The target is the cyclophilin TM1367-like domain-containing protein from Candidatus Helarchaeota archaeon.

Target sequence: MVRTKAPRTVERILAKLPVTGRVSKQQHQLNLTIGIKMGKEKATAQAKAGDIAYWPMGDAISIFLDDMEPYGGINVIGNITSNLDRLMNLRLGTSLKINKK

Starting nanobody, numbered sequentially along the chain: QVQLVETGGGLVQAGGSLRLSCAASGNISSIRIMGWFRQAPGKQRELVAAINSSGYTYYADSVKGRFTISRDNTKGSVYLQMNSLKPEDTAVYYCAANLRGSVNREFDYWGRGTQVTVSS

This is the structural model for those sequences.
């Protein structure tokens, strides 16, 4: 299944970068609150391992460590191509910084 | 800490309505997400509806169009208006809350539940 990325969500996130914050982990979902307060955009109910998405319910950038159905759906914005196993082993409360390339 | 107390459950005939209320006390300013779960005998607990502090809502497919979640952030209250009730809606309904900065859990605090019984 091909999933279309959410372009308006990406633009709103880019306008907030760089962001730094503590990561929270809810089972197989890593979250970094970003505060853009958007709703659904090309949303899907099903996250795949490695997905990077905006999660409207938590107002957060989320990285998914496993296939799951996050509450309220997600706006997919990208994917992780490597180092997923390192993210699975992150300690709770770790600070992460997200920058533009 | 947050404490959650549900009210409004009861017995109602199919097609009827009930309104559930959940009062939060304690550190209510830290609440990020509030929601309603339900659990029927022998079934797993399922999310029925959730609402965040900005008013974004989620509903399970089985209740869309019949149930409405709402929230009073000032009071720390969340409500579930349940219309067009069906016997399949019979369950214990639990209020739940997630706090800002929470780790390890989707929902950190739970009420003790209120019984909703829908007779045919």
């Amino acid at each position: 299944m091909v999933r279309t990325k959410a372009p308006r969500t990406v633009e709103r996130i880019l306008a907030k970068l760089p962001v730094t914050g503590r990561v929270s982990k809810q089972q197989h979902q890593l979250n970094l609150t970003i505060g853009i307060k958007m709703g659904k955009e090309k949303a899907t109910a099903q996250a795949k391992a490695g997905d990077i998405a905006y999660w409207p319910m938590g107002d957060a950038i989320s990285i998914f460590l496993d296939d799951m159905e996050p509450y309220g759906g997600i706006n997919v914005i990208g994917n992780i191509t490597s180092n997923l196993d390192r993210l699975m082993n992150l300690r709770l409360g770790t600070s992460l910084k997200i920058n533009k390339k | 800490q947050v404490q959650l107390v549900e009210t409004g459950g009861g017995l109602v005939q199919a097609g009827g309505s009930l309104r559930l209320s959940c009062a939060a006390s304690g550190n209510i300013s830290s609440i990020r997400i509030m929601g309603w779960f339900r659990q029927a005998p022998g079934k797993q607990r399922e999310l029925v509806a959730a609402i965040n502090s900005s008013g974004y809502t989620y509903y399970a497919d089985s209740v869309k169009g019949r149930f409405t979640i709402s929230r009073d952030n000032t009071k720390g209250s969340v409500y579930l208006q349940m219309n067009s009730l069906k016997p399949e809606d019979t369950a214990v309904y639990y209020c739940a809350a997630n706090l800002r900065g929470s780790v390890n859990r989707e929902f950190d605090y739970w009420g003790r539940g209120t019984q909703v019984t829908v007779s045919s």

Nothing here comes from a binding measurement; every structure and outcome is a prediction.

The first round makes two mutations in the binder's CDR2 loop, N52D and Y58F. The starting design has no reliable placement on the target, so neither original residue has known contacts. Predicted affinity after the pair stands below that of the start. The variant cannot be placed either, leaving no structural explanation, and the start remains the working design.

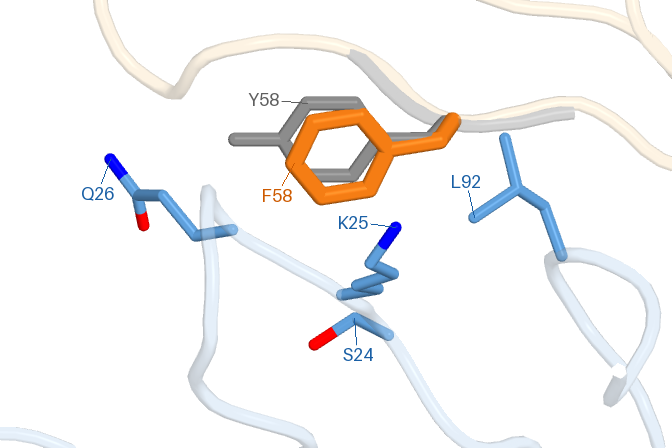
Y58F is shown with target Ser24, Lys25, Gln26 and Leu92, with the old side chain in gray, the new one in orange and target residues in blue. Each close-up shows one of several predicted models, with close polar atoms joined by dashes; the description keeps to bonds found in a majority of the models.

Round two pairs R32K in CDR1 with E106F in CDR3, again at positions without known contacts. For this variant, we'd expect stronger binding than the working design's, and both mutations are kept. A credible complex now appears. Binder Lys32 hydrogen-bonds to target Thr33 and the backbone of Gly58, while binder Phe106 nestles against target Gln26, Gln29, Trp55 and Tyr71. A phenyl ring plausibly suits this partly aromatic patch better than a carboxylate, although the two mutations cannot be credited separately.

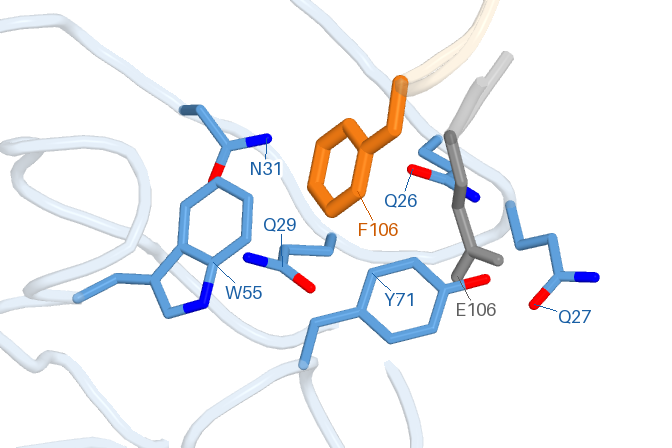
E106F is shown among target Gln26, Gln29, Trp55 and Tyr71.

Next come N104Y and F106Y. Binder Asn104 only grazes target Lys25 and Leu92, whereas Phe106 occupies the Trp55 patch. Introducing the two tyrosines is predicted to lower binding. The variant has no dependable pose. There may be no room for a hydroxyl at 106 or a ring at 104, but either could be responsible.

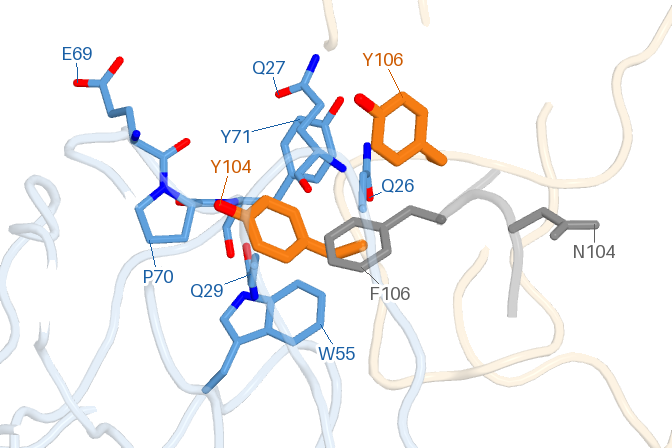
F106Y and N104Y are shown with target Gln26, Gln29, Trp55 and Tyr71.

Round four tries S102W and F107W in CDR3, where Ser102 brushes target Ser24 and Phe107 rests on target Tyr71. The point about this pair is that it greatly weakens the modeled interaction. No clear binding arrangement survives, perhaps because one or both bulky indoles crowd the loop.

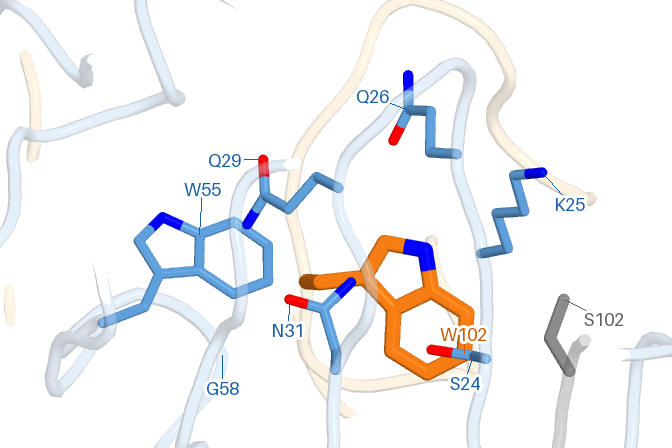
S102W is shown with target Ser24, Lys25, Gln26 and Trp55.

Round five's I33P alters a CDR1 residue that leans on target Met57. When it is modeled, the complex is destabilized. Its placement becomes uncertain. Proline removes a backbone NH and restricts the chain, so it may disturb the loop as well as the nonpolar contact.

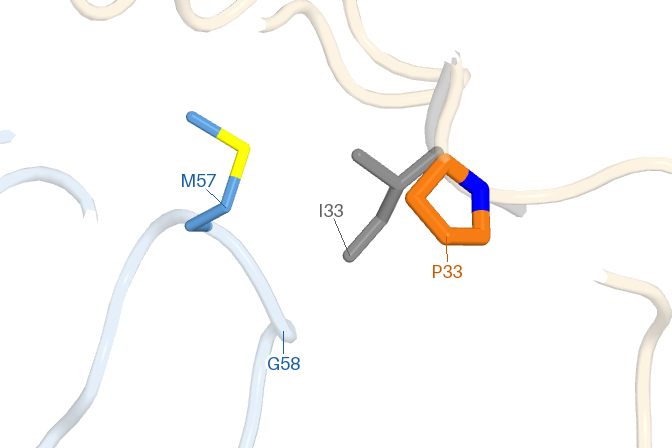
I33P is shown beside target Met57 and Gly58.

Round six combines V103S and F106E. Binder Val103 lies against target Leu92, and Phe106 against the patch around Trp55 and Tyr71. Set against the working design, the variant is a far weaker predicted binder. It lacks a convincing pose. Both mutations make a nonpolar contact residue polar, and the glutamate is the likelier problem because it replaces the broader contact.

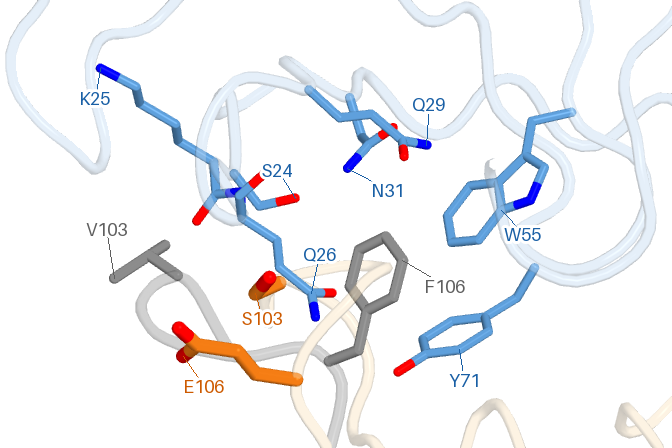
V103S and F106E are shown with target Ser24, Gln26, Trp55 and Tyr71.

In round seven, Y58R replaces a CDR2 ring that sits against target Gly72. Computed affinity after this mutation stands far below the working design's. No new contacts can be assigned. A long, positively charged side chain may fit poorly against a glycine, which offers little but backbone.

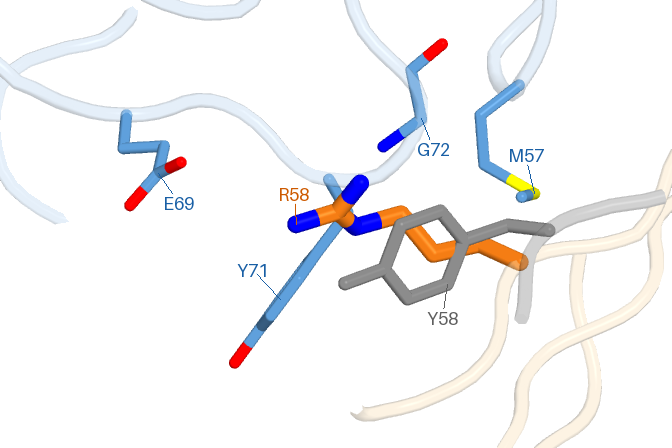
Y58R is shown near target Met57, Tyr71 and Gly72.

Round eight makes I33V and I51P. Binder Ile33 presses on target Met57, which Ile51 in CDR2 only skims. For this variant, we'd expect much weaker binding than the working design's. The pose is unresolved. Valine merely trims a carbon, while proline could distort the strand leading into CDR2, but their effects are not separated.

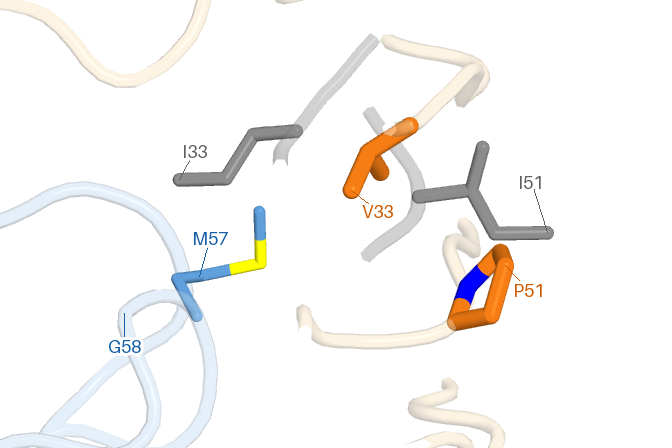
I33V and I51P are shown with target Met57 and Gly58.

Round nine makes F106N alone, replacing the ring that touches target Gln26, Gln29, Trp55 and Tyr71. Introducing it is predicted to lower binding sharply. The binder no longer settles into a definite position. This single mutation points to Phe106 as an anchor, probably because a small polar amide cannot cover the surface that a phenyl ring does.

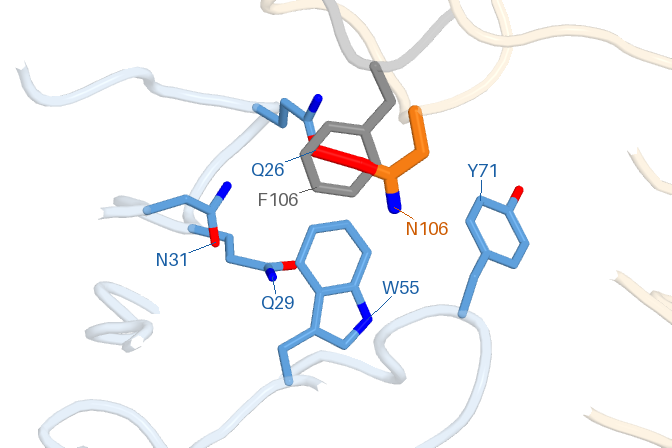
F106N is shown among target Gln26, Gln29, Trp55 and Tyr71.

Round ten takes V103S by itself, at the binder's contact with target Leu92. What matters here is that the predicted interaction is left about the same, and the working design keeps its valine. Ser103 makes only glancing contact with target Lys25 and Gln26. The Leu92 contact thus seems dispensable, which suggests that F106E caused most of the loss in round six.

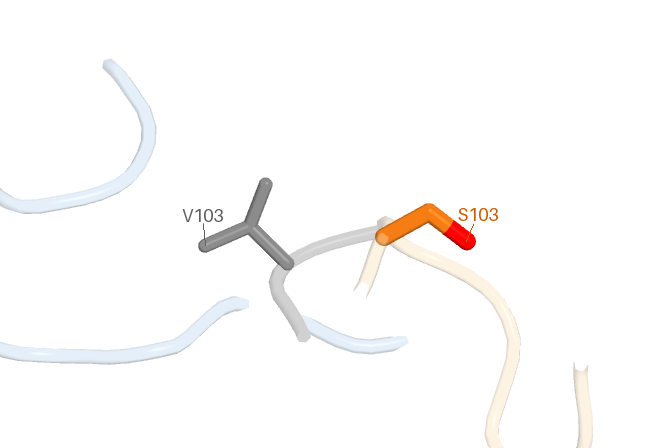
V103S is shown with no target residue close enough to be drawn.

Round eleven pairs Y56L with N104R. Binder Tyr56, in CDR2, lies against target Gly39, Lys40, Pro56 and Met57 and hydrogen-bonds to the backbone of Gly72; binder Asn104 has just its faint contacts with Lys25 and Leu92. When the pair is modeled, the complex is destabilized. No trustworthy pose emerges. Leucine lacks both the flat ring and the hydroxyl, though an arginine near target Lys25 might also be unfavorable.

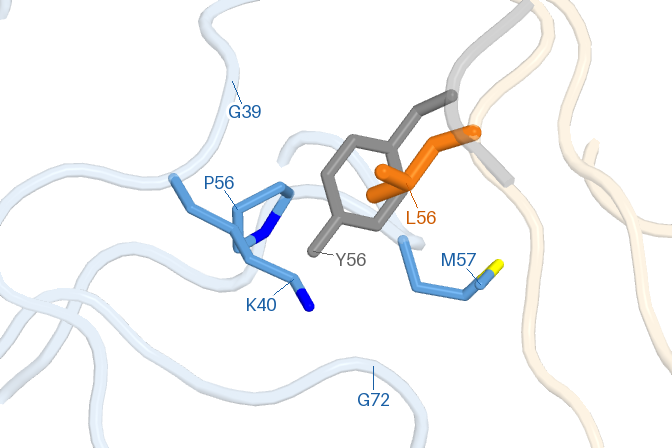
Y56L is shown with target Gly39, Lys40, Pro56, Met57 and Gly72.

In round twelve, Y56D and F106A replace the binder's aromatic contacts with the target's Pro56 and Trp55 patches, respectively. Compared with the working design, this variant is predicted to be a much weaker binder. It cannot be placed reliably. Removing both rings presumably gives up a great deal of buried surface, with each mutation's share unknown.

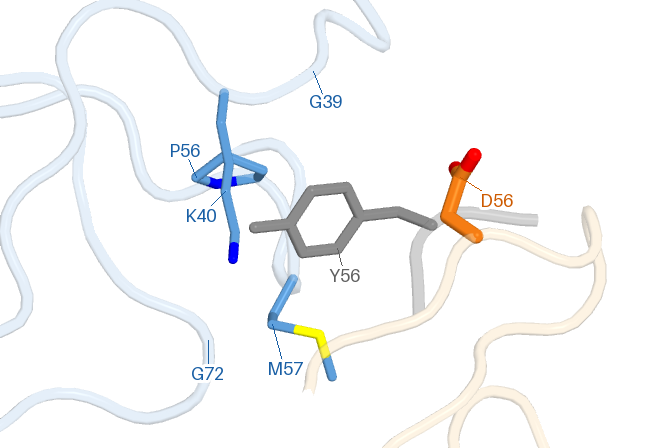
Y56D is shown with target Gly39, Lys40, Pro56, Met57 and Gly72.

Round thirteen brings N52M and Y58T to CDR2. Binder Asn52 hydrogen-bonds to the backbone of target Pro56 and Met57 and also touches Met57 more broadly, while binder Tyr58 meets target Gly72. Predicted affinity after these mutations stands far below the working design's. The variant's contacts are undetermined. Methionine cannot reproduce the amide's hydrogen bonds, but the threonine's part is open in this comparison.

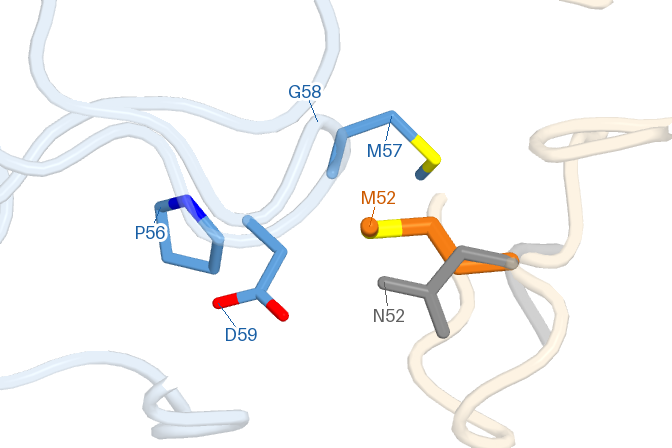
N52M is shown with target Pro56, Met57, Gly58 and Asp59.

Round fourteen combines N52M with V103A, changing the binder residues that hold the target's Pro56–Met57 backbone and touch its Leu92. For this variant, we'd expect far weaker binding than the working design's. Again there is no firm pose. Since position 103 tolerates serine and N52M is common to two large losses, the missing Asn52 hydrogen bonds are the likelier cause.

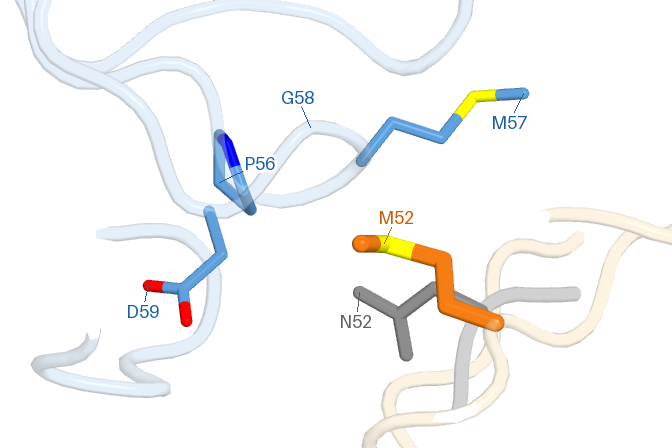
N52M is shown next to target Pro56, Met57 and Gly58.

Round fifteen makes N98D and G101F at two CDR3 positions with no consistent target contact. Introducing them is predicted to raise binding, and the variant becomes the working design. Binder Asp98 hydrogen-bonds to target Gln26, and Phe101 lies against target Arg22. Binder Lys32 also gains a hydrogen bond to Gln26, and the backbone of binder Asn104 pairs with that of target Lys25 and Gln27. A carboxylate is a good acceptor for a glutamine amide, and aromatic rings often pack well on arginine, so either mutation, or both, may help seat the loop.

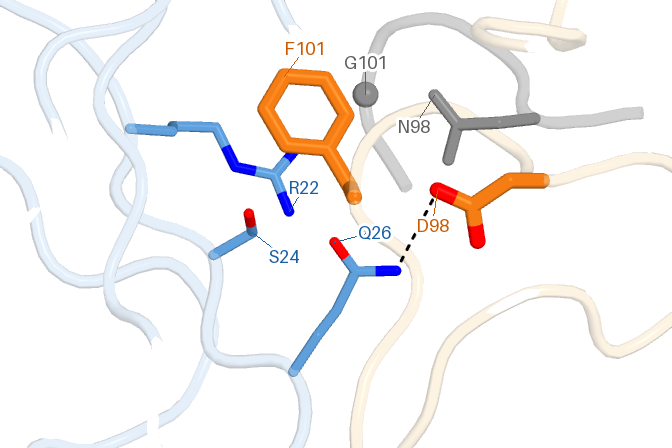
N98D and G101F are shown with target Arg22, Ser24 and Gln26.

Round sixteen's R105L changes a CDR3 residue that forms a backbone hydrogen bond with target Gln26. The thing to know is that it weakens the predicted interaction, so arginine stays. Leu105 does pack against target Gln26, Asn31 and Trp55, and binder Tyr58 reaches target Tyr71. However, binder Lys32 and Asp98 lose their hydrogen bonds to Gln26, and binder Ile33 loses contact with Trp55. The added packing apparently fails to repay the disruption around it.

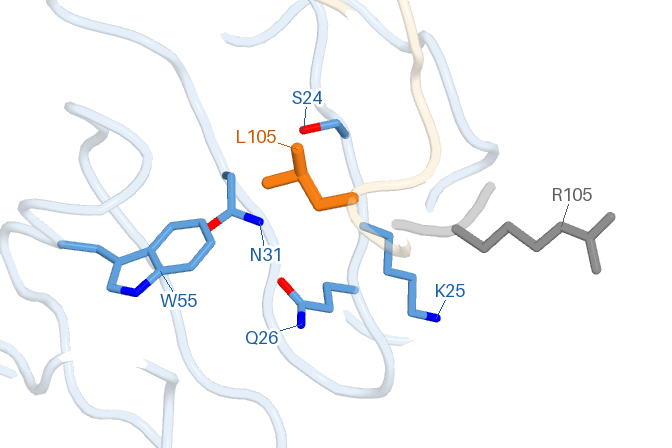
R105L is shown with target Gln26, Asn31 and Trp55.

Round seventeen makes Y58T alone, replacing the binder's ring beside target Gly72. When it is modeled, the complex is stabilized, and the mutation is kept. Thr58 touches both Met57 and Gly72 of the target. Binder Tyr56 gains packing on Gly72, Arg100 a hydrogen bond to target Thr33, and Phe101 contact with target Val23. Lost are the hydrogen bonds from binder Lys32 to Gln26 and Asn104 to Lys25, along with Val103's contact with Leu92. The compact threonine may let CDR2 sit closer. The result also points further toward N52M as the problem in round thirteen, although the background differs.

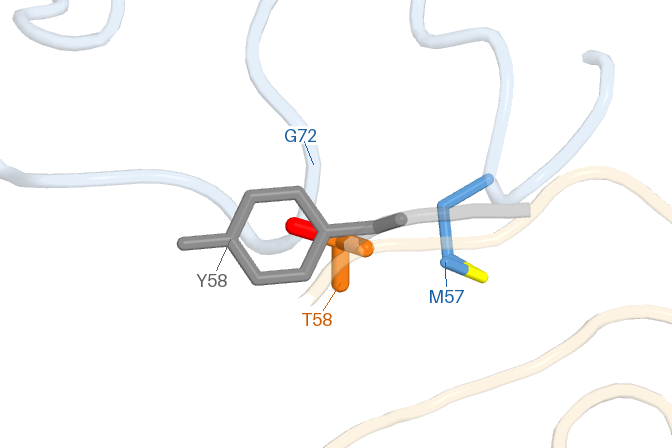
Y58T is shown beside target Met57 and Gly72.

This variant is the best overall, carrying R32K, Y58T, N98D, G101F and E106F. Its predicted binding is far stronger than the start's, though the modeled interface is only moderately certain.

Final sequence: QVQLVETGGGLVQAGGSLRLSCAASGNISSIKIMGWFRQAPGKQRELVAAINSSGYTTYADSVKGRFTISRDNTKGSVYLQMNSLKPEDTAVYYCAADLRFSVNRFFDYWGRGTQVTVSS

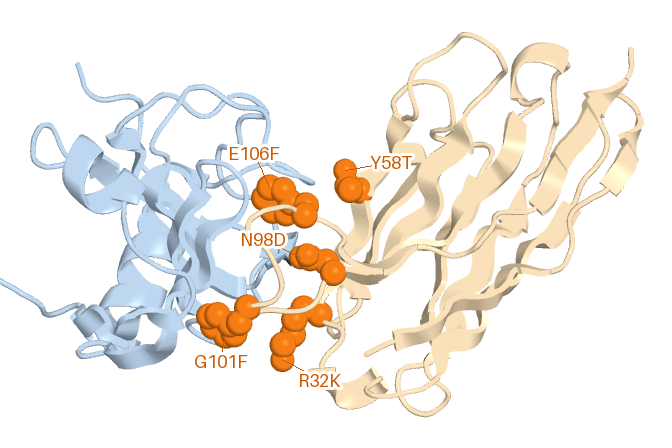
The whole final complex is shown with the target in pale blue, the binder in pale orange and the side chains that differ from the start as orange spheres.

The predictions favor two aromatic anchors on the binder. The better supported is Phe106, which covers target Gln26, Gln27, Gln29, Trp55, Met68 and Tyr71, with binder Phe107 and framework Leu47 also meeting Tyr71. The other is Tyr56, whose ring and hydroxyl suit the target's Gly39, Lys40, Pro56, Met57 and Gly72. Around target Met57, they favor nonpolar Ile33, a compact threonine at 58 and the backbone-binding amide of Asn52. Along the target stretch from Arg22 to Gln27, they favor Asp98 together with Phe101, supported by backbone hydrogen bonds from binder Asn104 and Arg105. Position 103 accepts valine or serine.

The predictions disfavor a small polar or acidic residue at binder position 106, arginine at 58, proline at 33 and leucine at 105. Evidence from paired mutations also cautions against methionine at 52, proline at 51, removing the ring at 56 and adding bulk at 102, 104 or 107. New packing appears most useful when it preserves the anchors and the Asp98 hydrogen bond to target Gln26.